# Nanobody mutations against a DUF433 domain-containing protein

The target is a DUF433 domain-containing protein: MPTVQKSLRIPDEVAKAIEEAAEASGRDFSTVANELIAEAVKMRRCPGILFADGPSGRRARIAGAGLEVWEIIATYQSLERDVERLRHAYHWLSEPQLRATLGYYAAYPEEIDRQISQNDAWTQARLAERYPSLTPDRP

The starting nanobody, numbered sequentially along its chain: QLQLVESGGGLVQAGGSLRLSCTASGSAYLMGWFRQGPGKEREFVAVILGHTGNTYYVDSVKGRFTISRDNAKNTLYLQMNSLKSEDTAVYYCAAQLFREDEFDYWGKGTRVTVSS

Predicted complex (target, then binder):
Amino acid sequence: MPTVQKSLRIPDEVAKAIEEAAEASGRDFSTVANELIAEAVKMRRCPGILFADGPSGRRARIAGAGLEVWEIIATYQSLERDVERLRHAYHWLSEPQLRATLGYYAAYPEEIDRQISQNDAWTQARLAERYPSLTPDRP
Amino acid sequence: QLQLVESGGGLVQAGGSLRLSCTASGSAYLMGWFRQGPGKEREFVAVILGHTGNTYYVDSVKGRFTISRDNAKNTLYLQMNSLKSEDTAVYYCAAQLFREDEFDYWGKGTRVTVSS
């Protein structure tokens, strides 16, 4: 994964907040700082999307709703990418919320596709643990 | 609130076939079929992932039952072939609305009786 080195002077209050977040999560300063910068860039590009901690790490989600972007996009794909059917399935989401979700996917398709794939693996593991008598149709 | 309505149950002779349907009032993360035979506990039969269409079955029905889903109609199917008397049960459609939930939404069930 290519990286570049840049030197920054960070205001003391901001650096302290990052240090506190890093300590609280057991991660180093650079990891947290890079995460925050990437999230901020994505949120500016895609208004209406924010990031929050979840069971599988920090992921993009719709502001004002309890849904992560990848969940909605997975449904979109299963509906053959039909926006009208997606709107019906998520009828409680506003037009700006749906637009923000689709716009985020258009900007970051590889991120979202990876999260959908990771969820399939997680679901398989949970089914095996919770319902050991169920096995895949094919090994 | 998600509502699930089953249909397609009935009386069939051993070796016969039935197709169960379940219509959902909306989308769900997982949908599947459970069954409860006379005097037995409810058991899982089959599940289909809503996103990928991957399917999972209990061994006793593999090769005989096929679960499928029509996402456009929010309808789940269970094609049951080569039915045996031990398949006699009330069949329940069940759904899990979100990834971290449990199967919290259930239909009223449809009875399948396999006569020998």

All structures and outcomes here come from a structural model, so they are plausible predictions that no measurement has verified.

## Design 1

What happens if we change glycine 50 to methionine in CDR2, the nanobody's second binding loop?

Prediction: The design is more likely to bind, by the model, and becomes the running best. The starting nanobody cannot be placed reliably on the target, but this one can. Met50 makes no lasting contact, so its effect may be indirect, perhaps by restricting a loop that glycine leaves flexible.

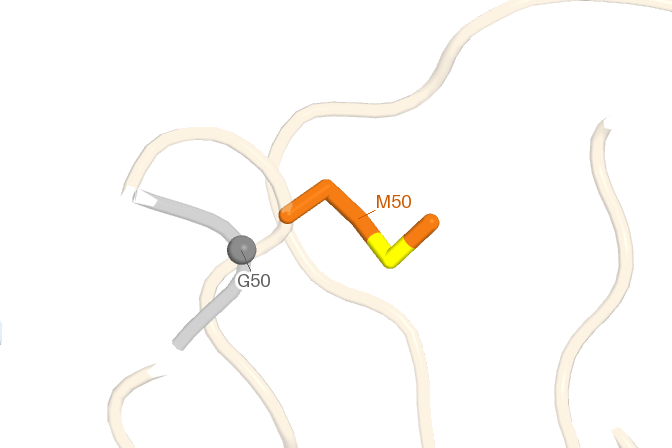
Glycine 50 to methionine, with old in gray and new in orange; target residues, blue in other close-ups, are too distant to appear. Dashes in these pictures mark polar contacts in a single prediction; a bond that most other predictions lack is treated as absent in the text.

## Design 2

Further along CDR2, what does asparagine 54 to lysine do?

Prediction: It comes out about level, and the running best stays. Lysine could pair with the target's Asp120, but only grazes it, as asparagine does. The binder's His51 also loses its packing on target Glu71.

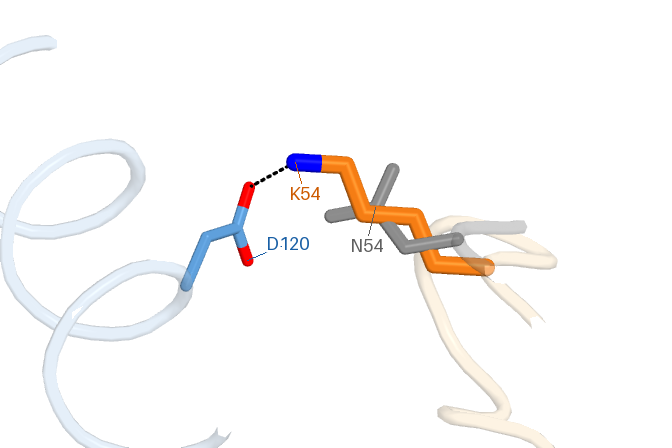
Asparagine 54 to lysine, beside target Asp120.

## Design 3

What if we combine asparagine 54 to serine with glutamate 100 to glutamine, in CDR3?

Prediction: The pair is predicted to bind worse and is dropped. The binder's Glu100 has a backbone hydrogen bond to target Arg126, whereas Gln100 only brushes target Pro55 and Arg126. Position 54 still skims target Asp120, which gains a hydrogen bond from binder Thr52. The lost bond may matter, but this design cannot separate the mutations.

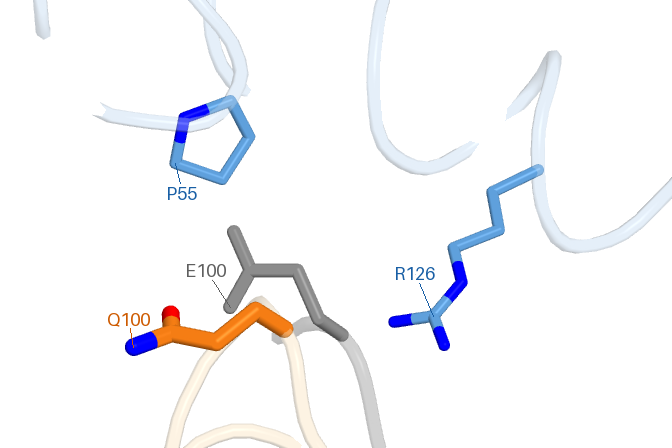
Glutamate 100 to glutamine, with target Pro55 and Arg126.

## Design 4

Does threonine 52 to serine, removing a methyl group from CDR2, matter?

Prediction: The model sees little difference, so threonine stays. Either residue hardly reaches target Asp120. Nearby, binder Leu49 gains packing on that aspartate, while binder His51 loses it on target Glu71.

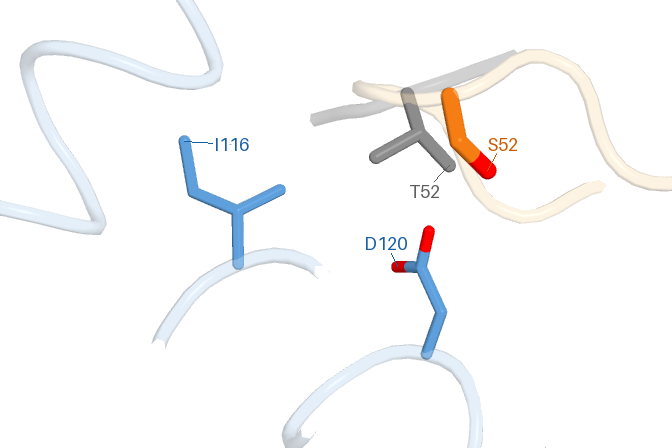
Threonine 52 to serine, with target Ile116 and Asp120.

## Design 5

How does threonine 55 to arginine fare, at the end of CDR2?

Prediction: It comes out behind in the prediction and is set aside. Arginine keeps the backbone-to-backbone hydrogen bond with target Asp137 and adds a salt bridge to it, so the contacts do not explain the loss. An exposed charge pair may gain little in competition with water.

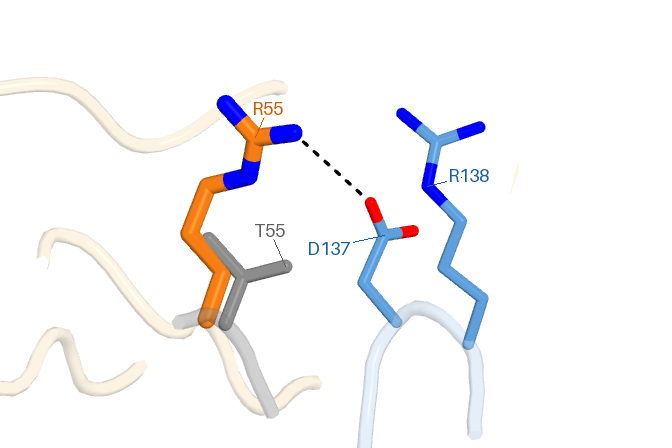
Threonine 55 to arginine, with target Asp137 and Arg138.

## Design 6

What about asparagine 54 to serine alone?

Prediction: Modelled binding is about the same, and the running best is unchanged. Serine turns a glancing contact with target Asp120 into a hydrogen bond, without evident benefit. This mutation alone therefore does not account for design 3.

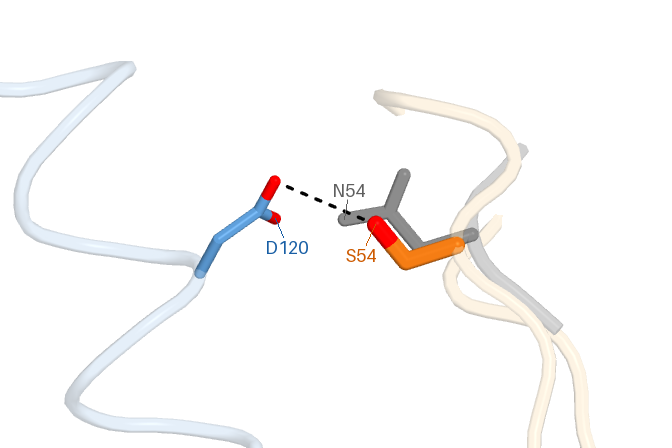
Asparagine 54 to serine, beside target Asp120.

## Design 7

On the strand leading into CDR2, what follows from valine 47 to tyrosine?

Prediction: The design is far less likely to bind, by the model, and valine stays. Val47 rests against target Leu134, a good hydrophobic match. With tyrosine, no dependable binding arrangement emerges, possibly because the large ring has too little room.

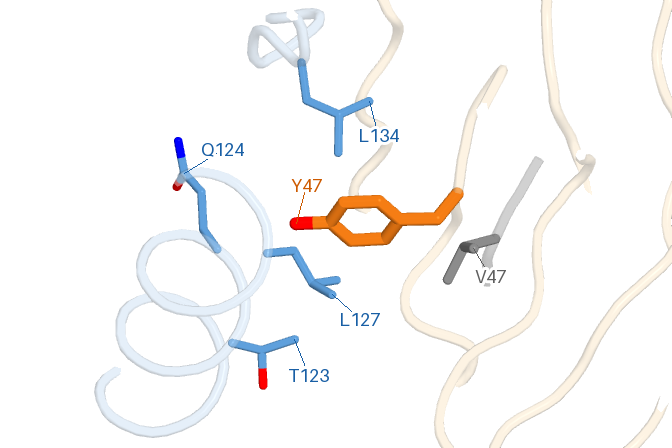
Valine 47 to tyrosine, with target Thr123, Gln124, Leu127 and Leu134.

## Design 8

Turning to CDR1, what do you expect from tyrosine 29 to glutamine with leucine 30 to serine?

Prediction: This falls far behind in the prediction and is discarded. Both original side chains lie against target Thr123, and the tyrosine hydrogen-bonds to target Asn119 and Thr123. The variant cannot be placed with confidence. Smaller polar residues probably cover this helix poorly, though neither mutation can be singled out.

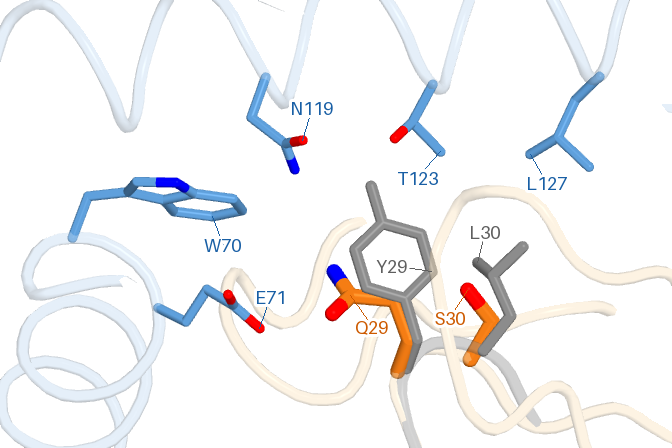
Tyrosine 29 to glutamine and leucine 30 to serine, overlaid on the earlier pose, with target residues including Asn119, Thr123 and Leu127.

## Design 9

Just after CDR2, what does tyrosine 56 to isoleucine do?

Prediction: It is predicted to bind far worse and is not kept. Tyr56 spreads across target Gln124, Leu127, Leu134, Thr135 and Pro136, while isoleucine leaves the placement uncertain. A side chain that branches near the backbone and lacks a polar group may suit this partly polar patch badly.

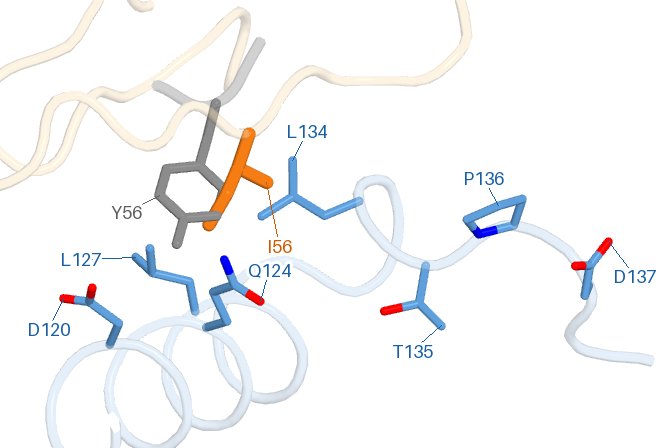
Tyrosine 56 to isoleucine, with target residues including Gln124, Leu127, Leu134 and Pro136.

## Design 10

Within CDR2, what is the effect of leucine 49 to phenylalanine?

Prediction: The design comes out ahead in the prediction and becomes the running best. Leucine scarcely reaches target Asp120 and Thr123, but the broader ring settles against both and against target Leu127.

The nanobody shifts, and its Tyr29 gains hydrogen bonds to the target's Asp120 side chain and the backbone of Asn119 and Asp120. Binder Val47, His51 and Tyr56 lose packing on target Leu134, Glu71 and Leu127, respectively. A closer fit along the helix seems to outweigh those losses.

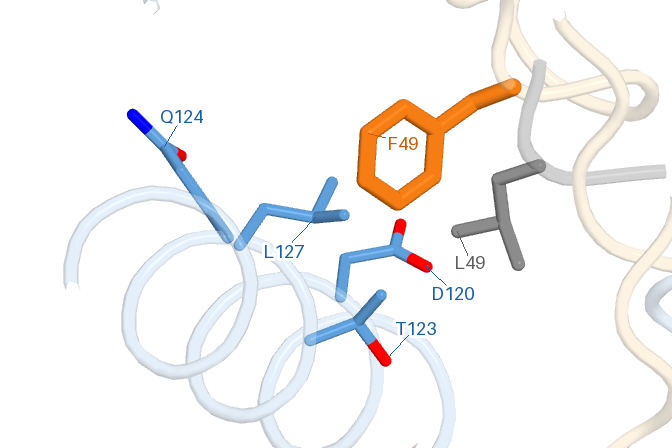
Leucine 49 to phenylalanine, with target Asp120, Thr123, Gln124 and Leu127.

## Design 11

What if methionine 50 to histidine accompanies arginine 99 to tyrosine, in CDR3?

Prediction: By the model, binding becomes far less likely, and neither mutation is kept. Met50 only grazes target Ser78, but Arg99 lies against target Glu68 and Trp70 and forms salt bridges with Glu68 and Glu71. The variant has no reliable placement. Losing the positive charge beside this acidic patch is a plausible cause, although the histidine may contribute.

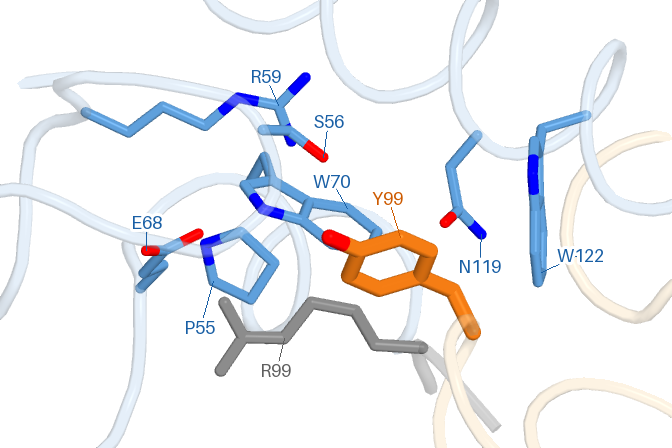
Arginine 99 to tyrosine, overlaid on the earlier pose, with target residues including Glu68 and Trp70.

## Design 12

How do histidine 51 to asparagine in CDR2 and phenylalanine 98 to isoleucine in CDR3 fare together?

Prediction: They roughly tie with the running best, which stays. Asn51 gives up histidine's packing on target Ala74, Gln77, Ser78 and Ile116, but keeps the hydrogen bond to Asp120 and adds a backbone one to Ser78. Ile98 retains target Trp70 and Glu71 while losing Ala74. New packing elsewhere, including binder Ser27 on target Leu79 and binder Asn71 on target Glu80, may compensate.

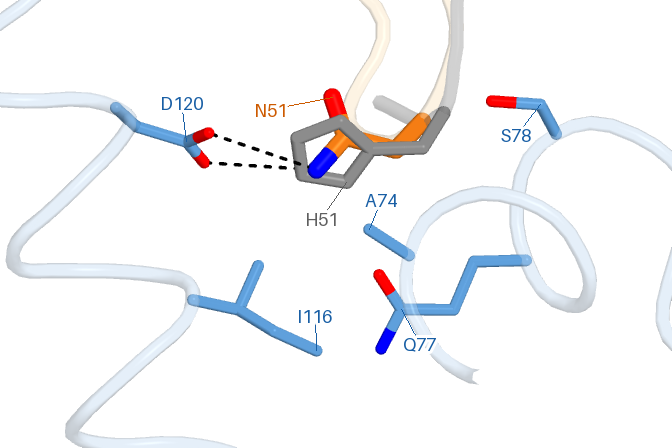
Histidine 51 to asparagine, with target Ala74, Gln77, Ser78, Ile116 and Asp120.

## Design 13

And if histidine 51 to asparagine is paired with threonine 52 to serine?

Prediction: This pairing is predicted to bind worse and is dropped. Asn51 keeps only the hydrogen bond to target Asp120, Ser52 has no persistent contact, and binder Arg99 comes off target Trp70. Histidine's lost packing may go uncompensated here, though the serine could share responsibility.

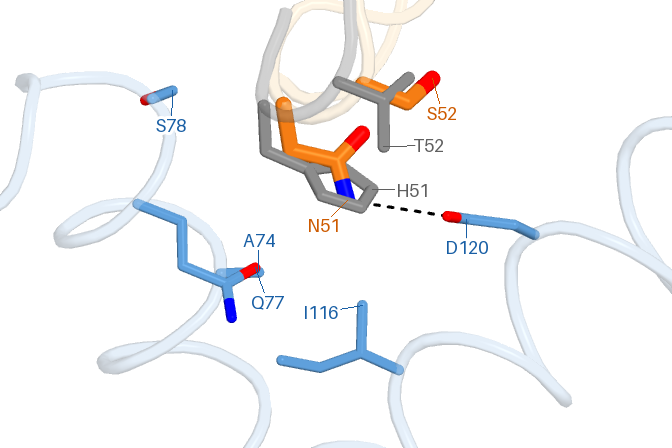
Histidine 51 to asparagine and threonine 52 to serine, with target Ala74, Gln77, Ser78, Ile116 and Asp120.

## Design 14

Back in CDR1, what does tyrosine 29 to threonine do?

Prediction: It lands far behind in the prediction, so tyrosine stays. Threonine still sits against target Thr123, but the hydrogen bonds to target Asn119, Asp120 and Thr123 vanish. Among other rearrangements, binder Leu30 and Phe49 lose target Leu127. Threonine has a hydroxyl too, but apparently lacks the reach to use it here.

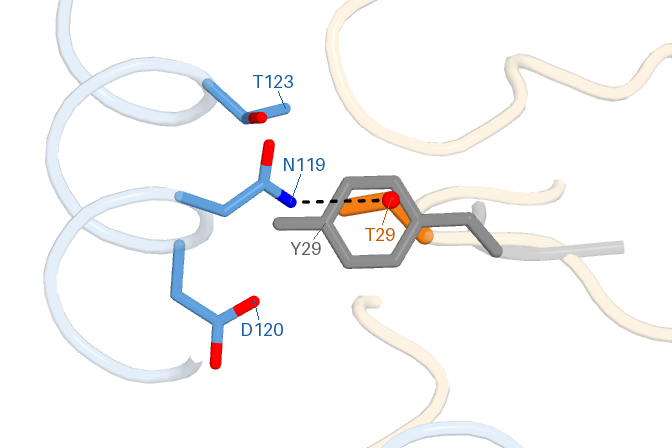
Tyrosine 29 to threonine, with target Asn119, Asp120 and Thr123.

## Design 15

What happens with phenylalanine 49 to threonine plus histidine 51 to asparagine?

Prediction: The model rates this less likely to bind, and the running best stands. Thr49 merely brushes target Thr123, where the ring covers Asp120, Thr123 and Leu127. Asn51 lies against target Ala74 and Thr75, without histidine's bond to Asp120. The nanobody shifts, and its Tyr29 loses the bonds gained in design 10. New contacts, such as binder Asn54 bonding to target Asp120, seem insufficient to offset the combined loss.

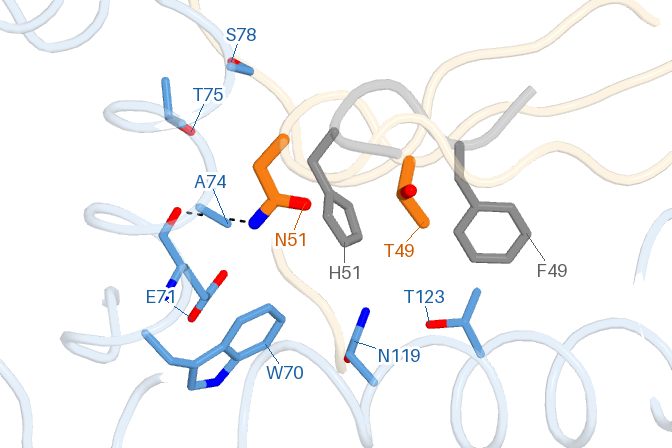
Histidine 51 to asparagine and phenylalanine 49 to threonine, with target residues including Ala74, Thr75 and Thr123.

## Design 16

What would you expect from tyrosine 29 to valine?

Prediction: Predicted binding is worse, and the mutation is not kept. Valine's side chain cannot hydrogen-bond and only skims target Asn119, while binder Leu30 and Phe49 again lose target Leu127. This supports a need for tyrosine's length and polar tip, though the contacts do not explain why valine costs less than threonine.

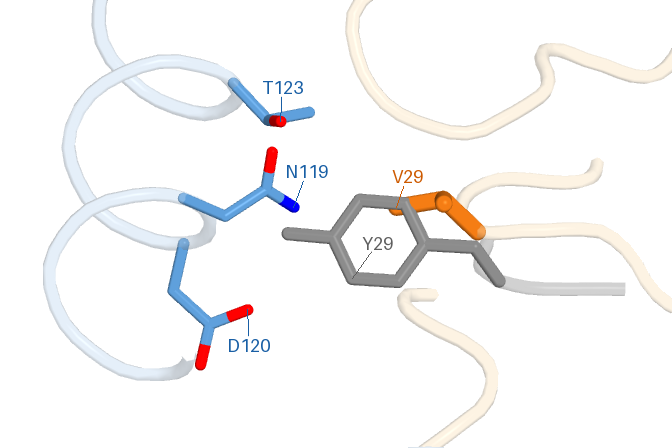
Tyrosine 29 to valine, with target Asn119, Asp120 and Thr123.

## Design 17

What does glutamate 100 to glutamine do alone?

Prediction: The modelled outcome hardly moves, and glutamate stays. In the current pose, either residue just grazes target Trp122, so the charge seems unimportant. Binder Asp101 loses its packing on that tryptophan at no evident cost.

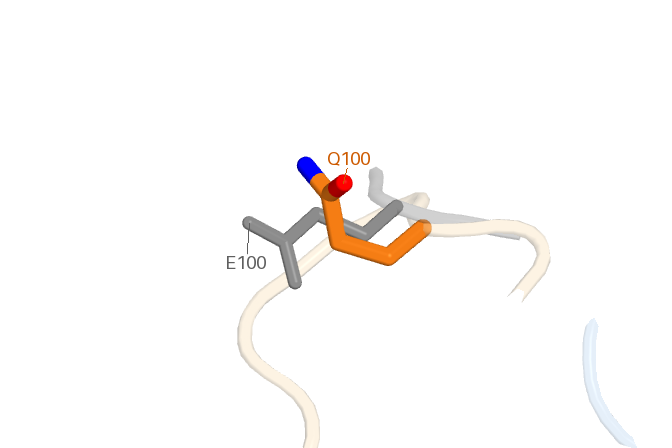
Glutamate 100 to glutamine, with no target residue near enough to draw.

## Design 18

What comes of tyrosine 56 to asparagine together with phenylalanine 98 to isoleucine?

Prediction: The pair is predicted to bind better and becomes the running best. Asn56 keeps tyrosine's hydrogen bond to target Gln124 and its packing on Leu134 and Pro136, but no longer packs against Gln124 or Thr135. Ile98 holds target Trp70 and Glu71 and releases Ala74.

In the binder's framework, Asn71 gains packing on target Glu80 and a backbone hydrogen bond to target Arg85. Some contacts disappear, including binder Lys62's bond to target Thr135. Asparagine's polar group may explain why it is accepted at position 56 where isoleucine, in an earlier background, is not. Neither mutation is tested alone, so the credit belongs to the pair.

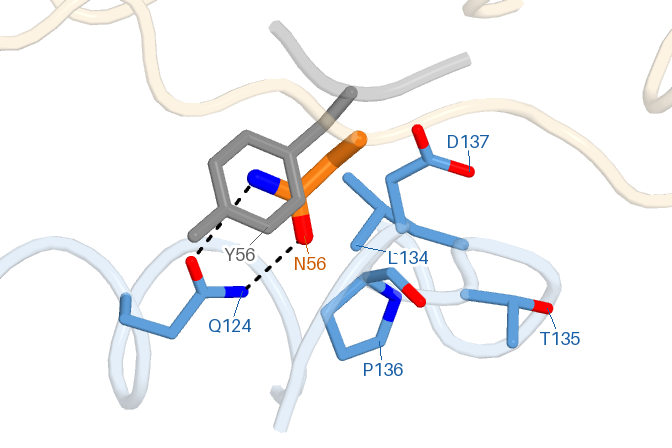
Tyrosine 56 to asparagine, with target Gln124, Leu134, Thr135, Pro136 and Asp137.

## What this target wants from a binder

Design 18 is the overall best: QLQLVESGGGLVQAGGSLRLSCTASGSAYLMGWFRQGPGKEREFVAVIFMHTGNTNYVDSVKGRFTISRDNAKNTLYLQMNSLKSEDTAVYYCAAQLIREDEFDYWGKGTRVTVSS

It carries glycine 50 to methionine, leucine 49 to phenylalanine, tyrosine 56 to asparagine and phenylalanine 98 to isoleucine. It is predicted to bind far better than the start, with a confidently modelled interface.

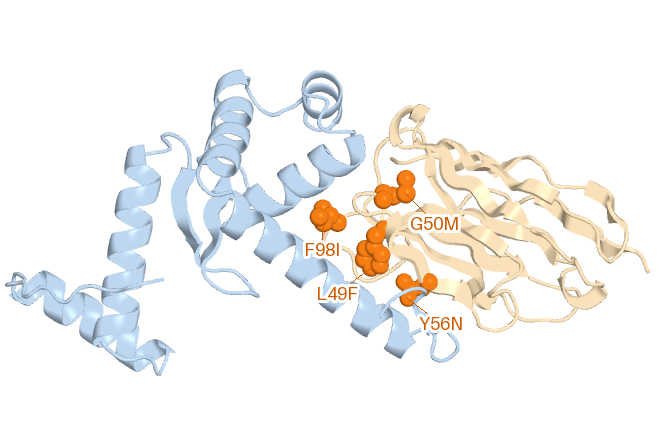
The whole final complex, with the target pale blue, the binder pale orange and side chains that differ from the start as orange spheres.

The predictions favor aromatic residues against the target helix bearing Asn119, Asp120, Thr123 and Leu127. On the binder, that means tyrosine at 29 for hydrogen bonds and phenylalanine at 49 for packing, supported by Leu30. Binder His51 both bonds to target Asp120 and packs around target Ser78.

They also favor keeping binder Arg99 opposite target Glu68 and Glu71, with a hydrophobic residue at 98 against target Trp70. Along the target's Leu134 to Asp137 stretch, binder Thr55 and Tyr57 pair backbone to backbone, and position 56 appears to suit a side chain that both packs and hydrogen-bonds. Methionine is preferred to glycine at binder position 50, despite making little contact.

On the binder, the predictions argue against shortening Tyr29 and against tyrosine at 47, arginine at 55 or isoleucine at 56. Less directly, they discourage removing the charge at 99. They favor preserving the central packing and hydrogen bonds over adding isolated polar contacts, which bring no predicted gain at positions 54 and 55.